# A minibinder for methionine sulfoxide reductase MsrA

The target, peptide methionine sulfoxide reductase MsrA from a Chloroflexota bacterium: MIKTTLFAGGCFWGMEASFQQVPGVVATQVGYAGGITENPTYREVCCGETGHAETVQVTYDTDQISYQELLKAFFTSHDPTTADPNGCDFGSQYRSIVFYNDDEERKIARRMISRLTRTQEIGCIICTELTPTAVFYPAEDYHQQYYQRHGLLSDSD

The starting binder, 63 residues long: PLVVRVEPVPPRRPGARRRLHVEADFELRDGRLVLAAMLVPADVRNPERYFVRQARRVLRRMQ

Computed backbone of the complex, before any changes:
């Protein structure tokens, strides 16, 4: 079965590149979600008044990869902790968000955050928004598959 | 009202310092909900209060 979900976690170029290399991910698209404006442009999001985060829409085959495995890839693609200087991110456009589609996905995400916390140093804080899915606004064409189009992915990996 | 959840974590090895997993959902000024989580030493006098103070310092930087 093919399902779609949204993740935000830092610059969407790098996050998309990470998902493109995950077996069972069949498509990706970068864009904006989680804010209050409609049809934002990249410039508007960067100005910080839209409330949108840089977001990747991930389409995956549930026969090849579970939601739990997809979340592991998400949390590997960025660091949502205070151990990384950029982890709890200074700008709202780069913030860590899991957009869940139902209560089962919400519960799986909470369990994954709990597991991640148990591997951290004492006092290290994980801050991830866990919110219902939102309207996804695709970014401008030149943002799509940016690393791939600029030869920044390893084809042998 | 803020609901803080606390769970003991098994020590990594015998004699290791005991730890608590502490988490809560925080509402930011704009209504966003952020799940914050942290390990706290089990011998901290008030682990919930310690956690809330630390989490709010971090979340203030996000707003």
């Amino acid at each position: 079965m093919i399902k779609t979900t949204l993740f935000a976690g830092g610059c969407f170029w790098g996050m998309e590149a990470s998902f493109q290399q995950v077996p069972g991910v069949v498509a990706t698209q970068v864009g904006y979600a989680g804010g209050i404006t409609e049809n934002p442009t990249y410039r508007e999001v960067c100005c910080g008044e839209t409330g949108h985060a840089e977001t990747v829409q991930v389409t995956y085959d549930t026969d090849q990869i579970s939601y739990q495995e997809l979340l592991k890839a998400f949390f590997t693609s960025h660091d949502p902790t205070t151990a990384d200087p950029n982890g709890c991110d200074f700008g709202s456009q780069y913030r860590s968000i899991v957009f869940y589609n139902d209560d089962e996905e919400r519960k799986i995400a909470r369990r994954m955050i709990s597991r991640l916390t148990r591997t951290q140093e004492i006092g290290c804080i994980i801050c991830t928004e866990l919110t219902p899915t939102a309207v996804f606004y695709p970014a401008e064409d030149y943002h799509q598959q940016y690393y791939q189009r600029h030869g920044l992915l390893s084809d042998s990996d | 009202p803020l609901v803080v959840r606390v769970e003991p974590v098994p020590p990594r090895r015998p004699g290791a310092r005991r730890r608590l997993h502490v988490e809560a959902d925080f509402e930011l000024r704009d209504g966003r909900l952020v799940l914050a989580a942290m390990l706290v030493p089990a011998d901290v006098r008030n682990p919930e209060r310690y956690f809330v103070r630390q989490a709010r310092r971090v979340l203030r930087r996000m707003q």

The site comprised a target helix carrying Arg110 to Thr119, a loop around Ile122, and a strand running from Ile126 to Leu130. The binder's third strand paired with that strand through backbone hydrogen bonds, its first two strands faced the target helix, and its own helix reached target Thr82 and Cys127.

All structures and outcomes here were computed, so they predict binding and do not measure it. Each variant was made from, and compared with, the best design so far, called the parent.

## The strands facing the target helix

The first variant had leucine in place of Glu23, on the second strand, and tyrosine in place of Leu35, on the third. It ranked worse. Glu23 had formed a salt bridge with target Arg110, which leucine cannot do, and Leu35 had rested against target Arg110 and Ile113. The variant could not be placed reliably, leaving its contacts unknown.

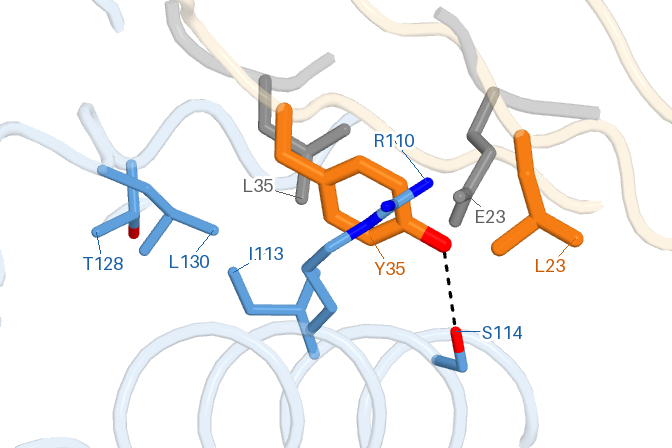
Tyr35 and Leu23 near target Arg110, Ile113 and Ser114, with old side chains gray, new ones orange and target residues blue. Throughout, dashed lines are the polar contacts of just the one model drawn; the text follows the consensus of the predictions, so the two can differ.

With glycine in place of Glu7, on the first strand, and valine in place of Ala37, on the third, the modelled interaction got weaker. Glycine cannot keep the salt bridge to target Arg118. Ala37 had lain against target Thr117 while its backbone bonded to target Ile126, and a branched side chain may have crowded this spot, although no dependable pose showed it.

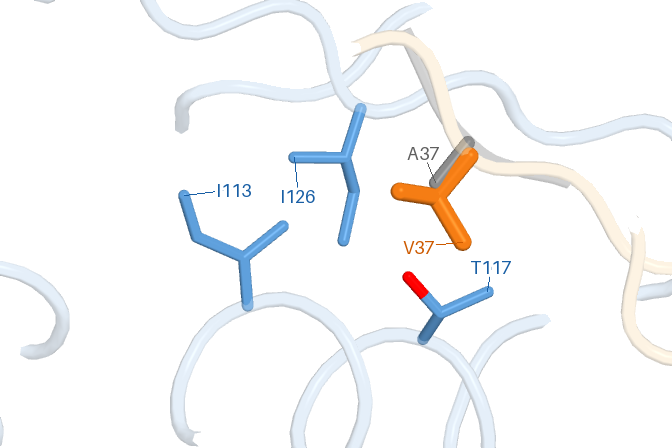
Valine in place of Ala37, with target Ile113, Thr117 and Ile126.

Alanines in place of second-strand Asp25 and helical Leu59 brought a predicted loss. The mutations removed a carboxylate paired with target Arg110 and shortened a side chain touching target Cys127. Either could have mattered, and the binding mode became uncertain.

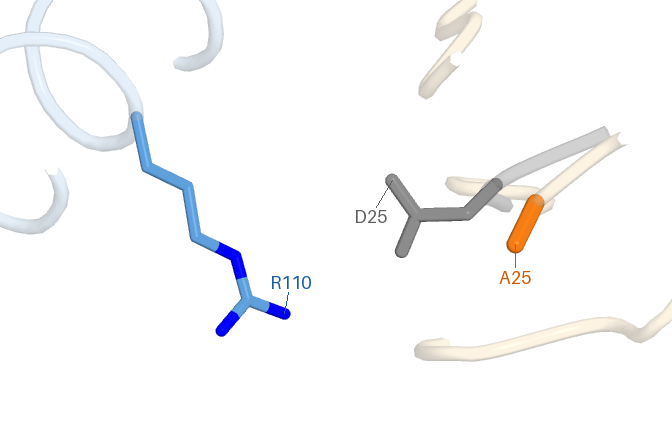
Alanine in place of Asp25, with target Arg110.

## The paired strand and its surroundings

Glutamine in place of Arg32 and leucine in place of Val34, both on the third strand, were expected to reduce affinity. Arg32 had formed a salt bridge with target Glu129, despite the like charge of target Arg95 nearby, and Val34 had covered target Cys127 and Glu129. No firm pose emerged, but glutamine lacks the charge and leucine favors strands less than valine does.

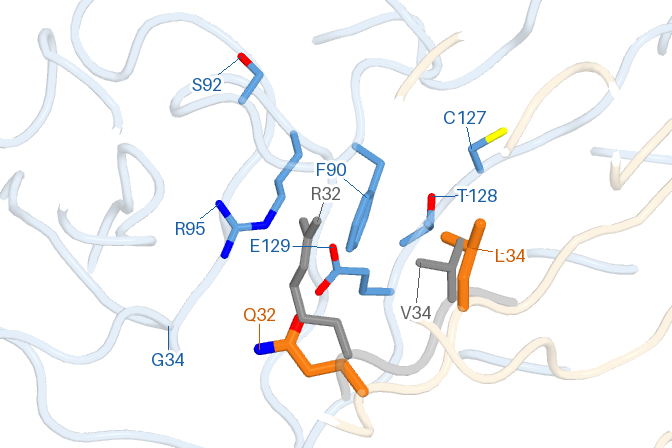
Gln32 and Leu34 with target Arg95, Cys127 and Glu129.

Glutamate in place of first-strand Arg5, together with methionine in place of helical Leu59, ranked far worse. Reversing the charge might have relieved repulsion from target Arg110, and methionine could in principle have kept the contact with target Cys127. The old contacts did not explain the result, and the new ones could not be established.

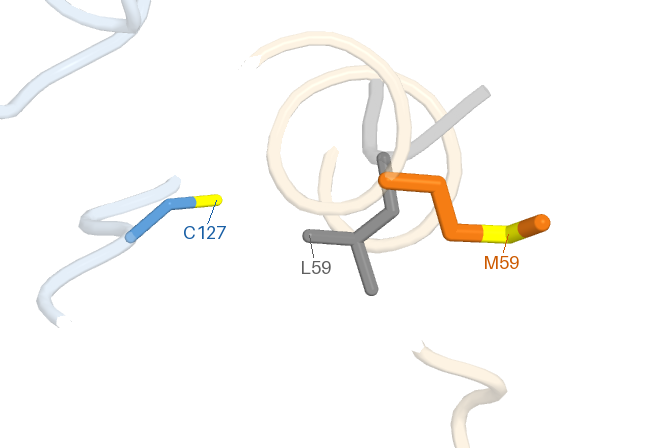
Methionine in place of Leu59 near target Cys127, with the variant laid onto the parent's pose.

The modelled interface deteriorated sharply with asparagine in place of Val34 and aspartate in place of Leu39. On the third strand, Val34 had met target Cys127 and Glu129, while Leu39 had nestled among target Thr117, Arg118 and Ile122. Polar groups are costly to bury, which may be why no convincing complex formed.

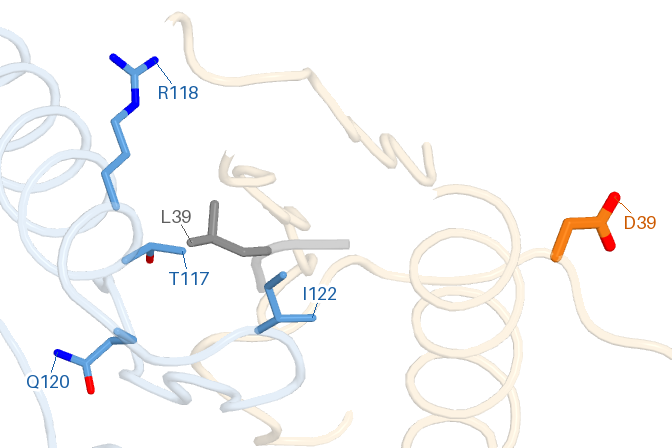
Aspartate in place of Leu39, laid onto the parent's pose, with target Thr117, Arg118 and Ile122.

Glutamine in place of Glu23 and serine in place of Ala36 gave a weaker modelled interaction. The first neutralized a partner of target Arg110. The second added a hydroxyl to the third strand, where alanine had only grazed target Ile125, Ile126 and Cys127. With the pose in doubt, their effects could not be separated.

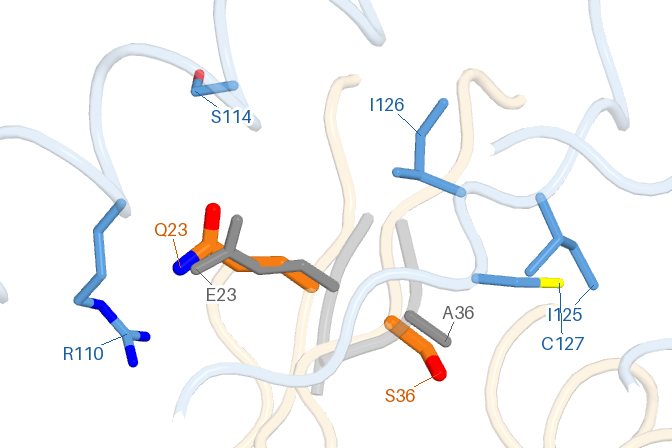
Ser36 and Gln23 with target Arg110, Ser114, Ile125 and Cys127.

A variant with asparagine in place of second-strand His21 and lysine in place of Leu35 ranked worse. His21 had leaned on target Ser114 and Thr117. Lysine would bring a positive charge beside target Arg110 and hydrophobic Ile113, a plausible mismatch, though the model found no secure placement.

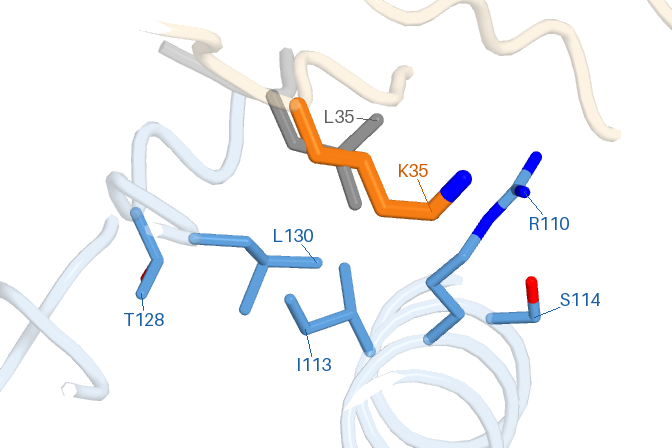
Lysine in place of Leu35, with target Arg110, Ile113 and Leu130.

## The third strand and the target loop

Glutamate in place of Met38 and valine in place of Leu39 produced a large predicted loss. Met38 had lain over target Gly123 and Ile125, a surface offering no charged partner, and valine may have been too short to reach target Ile122 as leucine had. The new geometry remained unresolved.

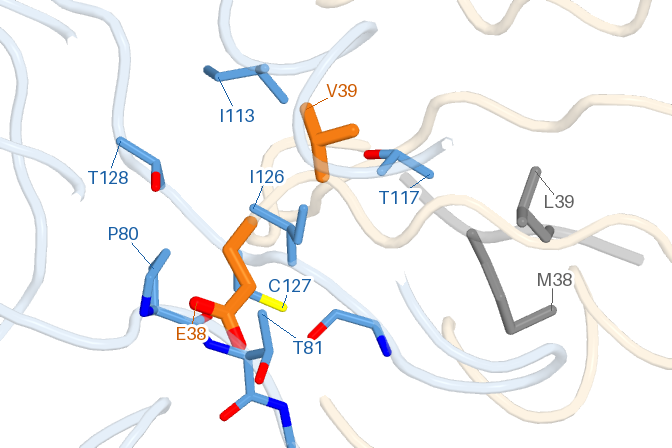
Val39 and Glu38, laid onto the parent's pose, with target Thr82, Thr117 and Ile125.

Methionine in place of Leu39, combined with glutamate in place of helical Ala55, ranked far worse and gave no trustworthy pose. Methionine kept position 39 hydrophobic. Ala55 had just brushed target Ile125, so a longer, charged residue there may have been hard to accommodate.

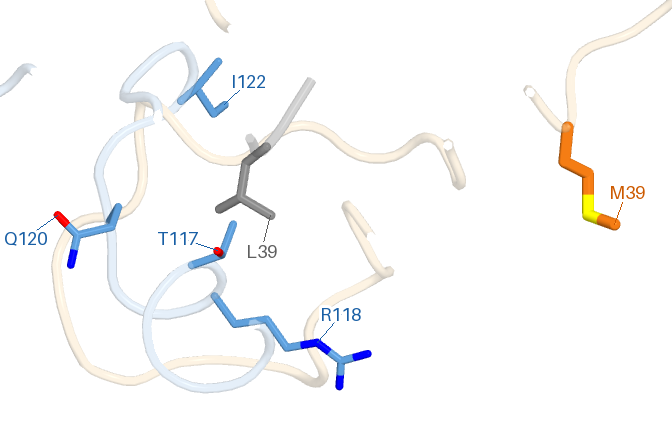
Methionine in place of Leu39, laid onto the parent's pose, with target Thr117, Arg118 and Ile122.

With phenylalanine in place of Leu35 and methionine in place of Leu39, the modelled interface improved greatly. Phe35 kept the contacts with target Arg110 and Ile113 and also reached target Leu130, suggesting that its ring filled the space more fully. Met39 retained all of leucine's partners, including the backbone bond to target Gly123.

Elsewhere, binder Glu23 traded its salt bridge for a hydrogen bond to target Ser114, Arg12 bonded to the backbone of target Thr119, Val34 gained target Thr128, and Val9 left target Arg118. Neither mutation was tested alone, but Met39 was evidently tolerated, casting suspicion on Glu55 in the preceding variant. This design became the parent.

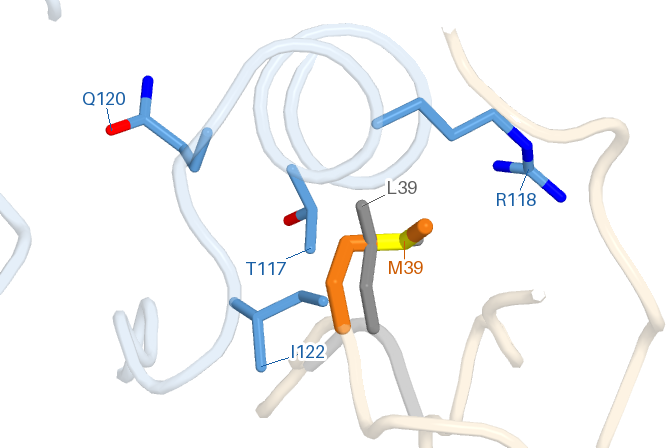
Methionine in place of Leu39, with target Thr117, Arg118, Gln120 and Ile122.

## Across the sheet and the binder helix

Phenylalanine in place of His21 and methionine in place of helical Gln54 made the modelled interaction much weaker. Phe21 touched target Ser114, Thr117 and Arg118, just as histidine had in the parent. Position 54 swapped a glancing contact with target Ile125 for one with target Pro85, and binder Glu23 regained its salt bridge. These changes did not account for the loss.

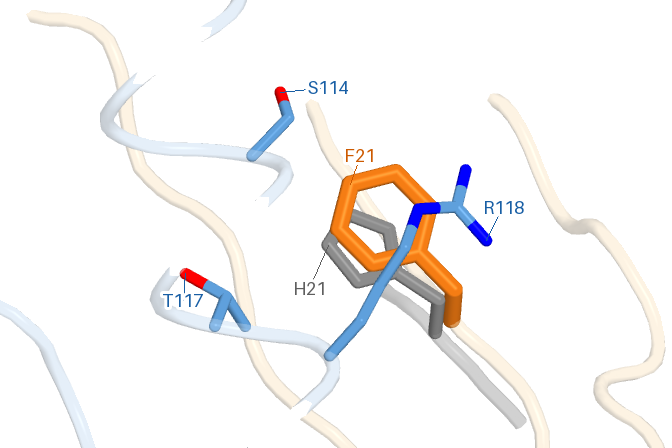
Phenylalanine in place of His21, with target Ser114, Thr117 and Arg118.

Tyrosine in place of third-strand Leu33 and valine in place of helical Arg57 were expected to reduce affinity substantially. Leu33 had made a backbone bond to target Leu130, whereas Arg57 had only skimmed target Pro85. No reliable pose was found. A bulky ring may have disturbed the strand pairing, or valine, a poor helix former, the binder's fold.

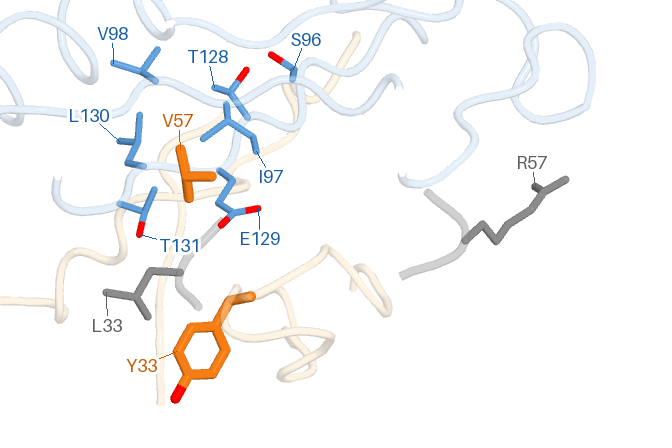
Tyr33 and Val57, laid onto the parent's pose, with target Ser96, Glu129 and Leu130.

Histidine in place of Glu23 and isoleucine in place of Met39 ranked far worse. His23 lost the hydrogen bond to target Ser114 and found no lasting substitute. Ile39 still met target Thr117 and Arg118 but lost target Ile122 and the backbone bond to target Gly123. As with valine earlier, branching next to the backbone may have fitted poorly here.

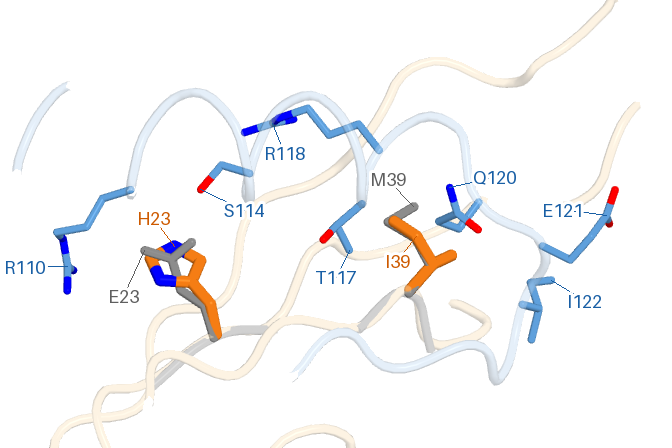
Ile39 and His23 with target Ser114, Thr117, Arg118 and Ile122.

A large predicted loss followed tyrosine in place of Arg5 and methionine in place of Arg32. Both removed like-charge encounters, with target Arg110 and Arg95 respectively. However, Tyr5 made no persistent contact, and Met32 touched target Glu129 without a salt bridge. That charge pair may have been worth more than the relief from repulsion.

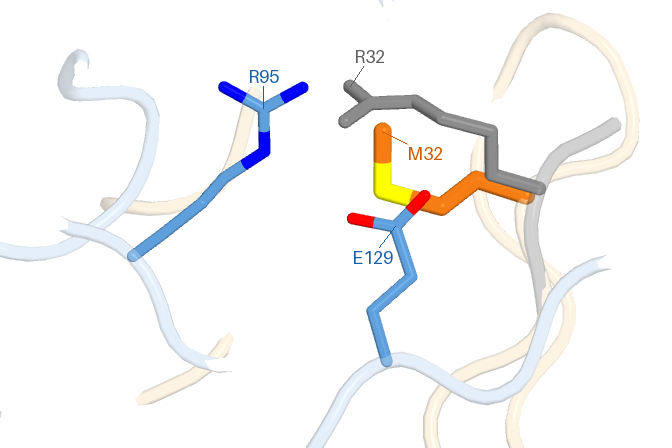
Methionine in place of Arg32, with target Arg95 and Glu129.

Leucine in place of His21 and arginine in place of Asp30, in a binder loop, gave a predicted gain. Leu21 gave up target Ser114 but stayed against target Thr117 and Arg118, whose nonpolar portions may suit it. Arg30 reached target Ile36, where aspartate had held no regular contact. Binder Met62 also gained target Cys127, while Arg12 lost a bond to the backbone of target Gln120. Both mutations were carried into the new parent, their separate contributions unknown.

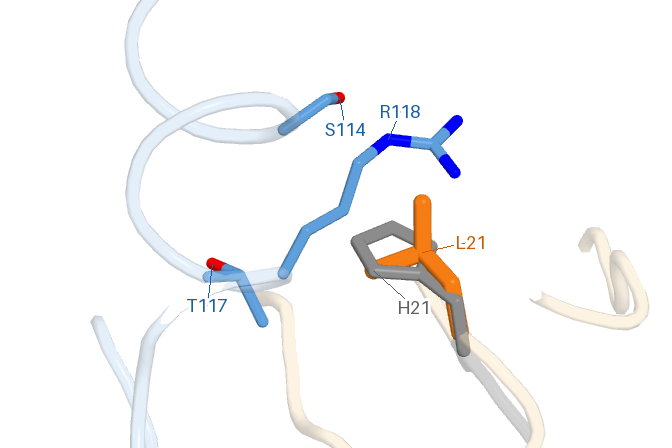
Leucine in place of His21, with target Ser114, Thr117 and Arg118.

The modelled interface deteriorated markedly with lysine in place of Arg32 and leucine in place of Phe35. Lys32 kept the salt bridge to target Glu129 but lay less closely against it, and Leu35 kept all of phenylalanine's partners. Binder Val34 lost target Thr128, and Val58 and Met62 lost target Cys127. The smaller side chains may have loosened the fit, though neither could be singled out.

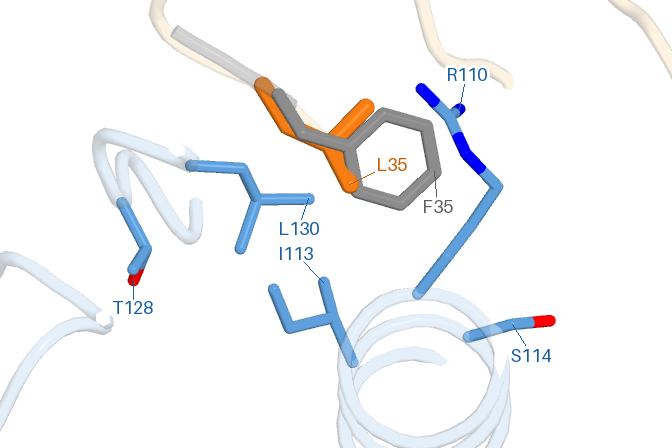
Leucine in place of Phe35, with target Arg110, Ile113 and Leu130.

Methionine in place of Leu21 and isoleucine in place of Val34 ranked worse. Met21 added target Ser114 to its contacts, but Ile34 lost target Cys127 and Thr128, keeping only Glu129. The backbone bonds from binder Leu33 and Phe35 to target Leu130 and Thr128 also disappeared, suggesting that the larger residue at 34 pried the strands apart.

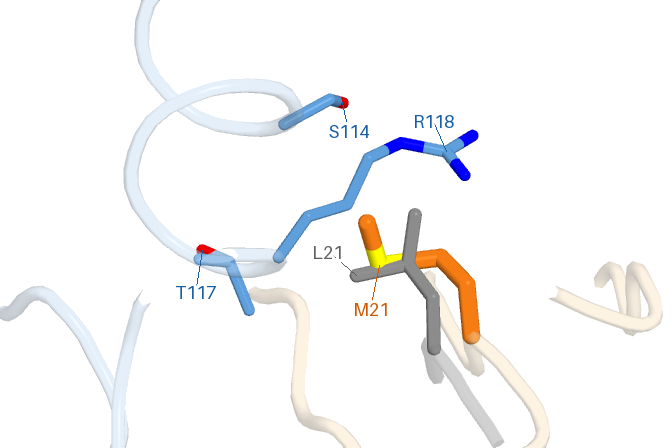
Methionine in place of Leu21, with target Ser114, Thr117 and Arg118.

## The resulting interface

The best design carried Leu21, Arg30, Phe35 and Met39. It ranked far better than the starting binder, and its interface was predicted with confidence.

Its sequence was: PLVVRVEPVPPRRPGARRRLLVEADFELRRGRLVFAAMMVPADVRNPERYFVRQARRVLRRMQ

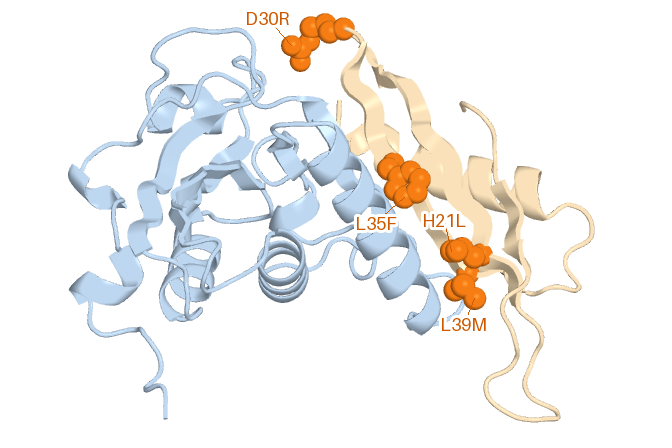
The final complex, with the target pale blue, the binder pale orange and the side chains that differ from the start as orange spheres.

The predictions favored an intact strand pairing, with binder residues 33, 35, 37 and 39 bonded to the backbone of target Leu130, Thr128, Ile126 and Gly123. Along that strand they favored valine at 34, small residues at 36 and 37, phenylalanine at 35 against target Arg110, Ile113 and Leu130, and methionines at 38 and 39 against target Ile125 and Ile122. Beside it, Leu21 covered target Thr117 and Arg118, and loop Arg30 reached target Ile36.

Polar contacts framed this core: binder Glu7 with target Arg118, Asp25 with target Arg110, Glu23 with target Ser114, and Arg32 with target Glu129. The predictions argued against removing these groups, adding charge at 35, 38, 39 or 55, enlarging Val34, or placing valine or isoleucine at 39. Because the mutations always came in pairs, each of these preferences remained an inference.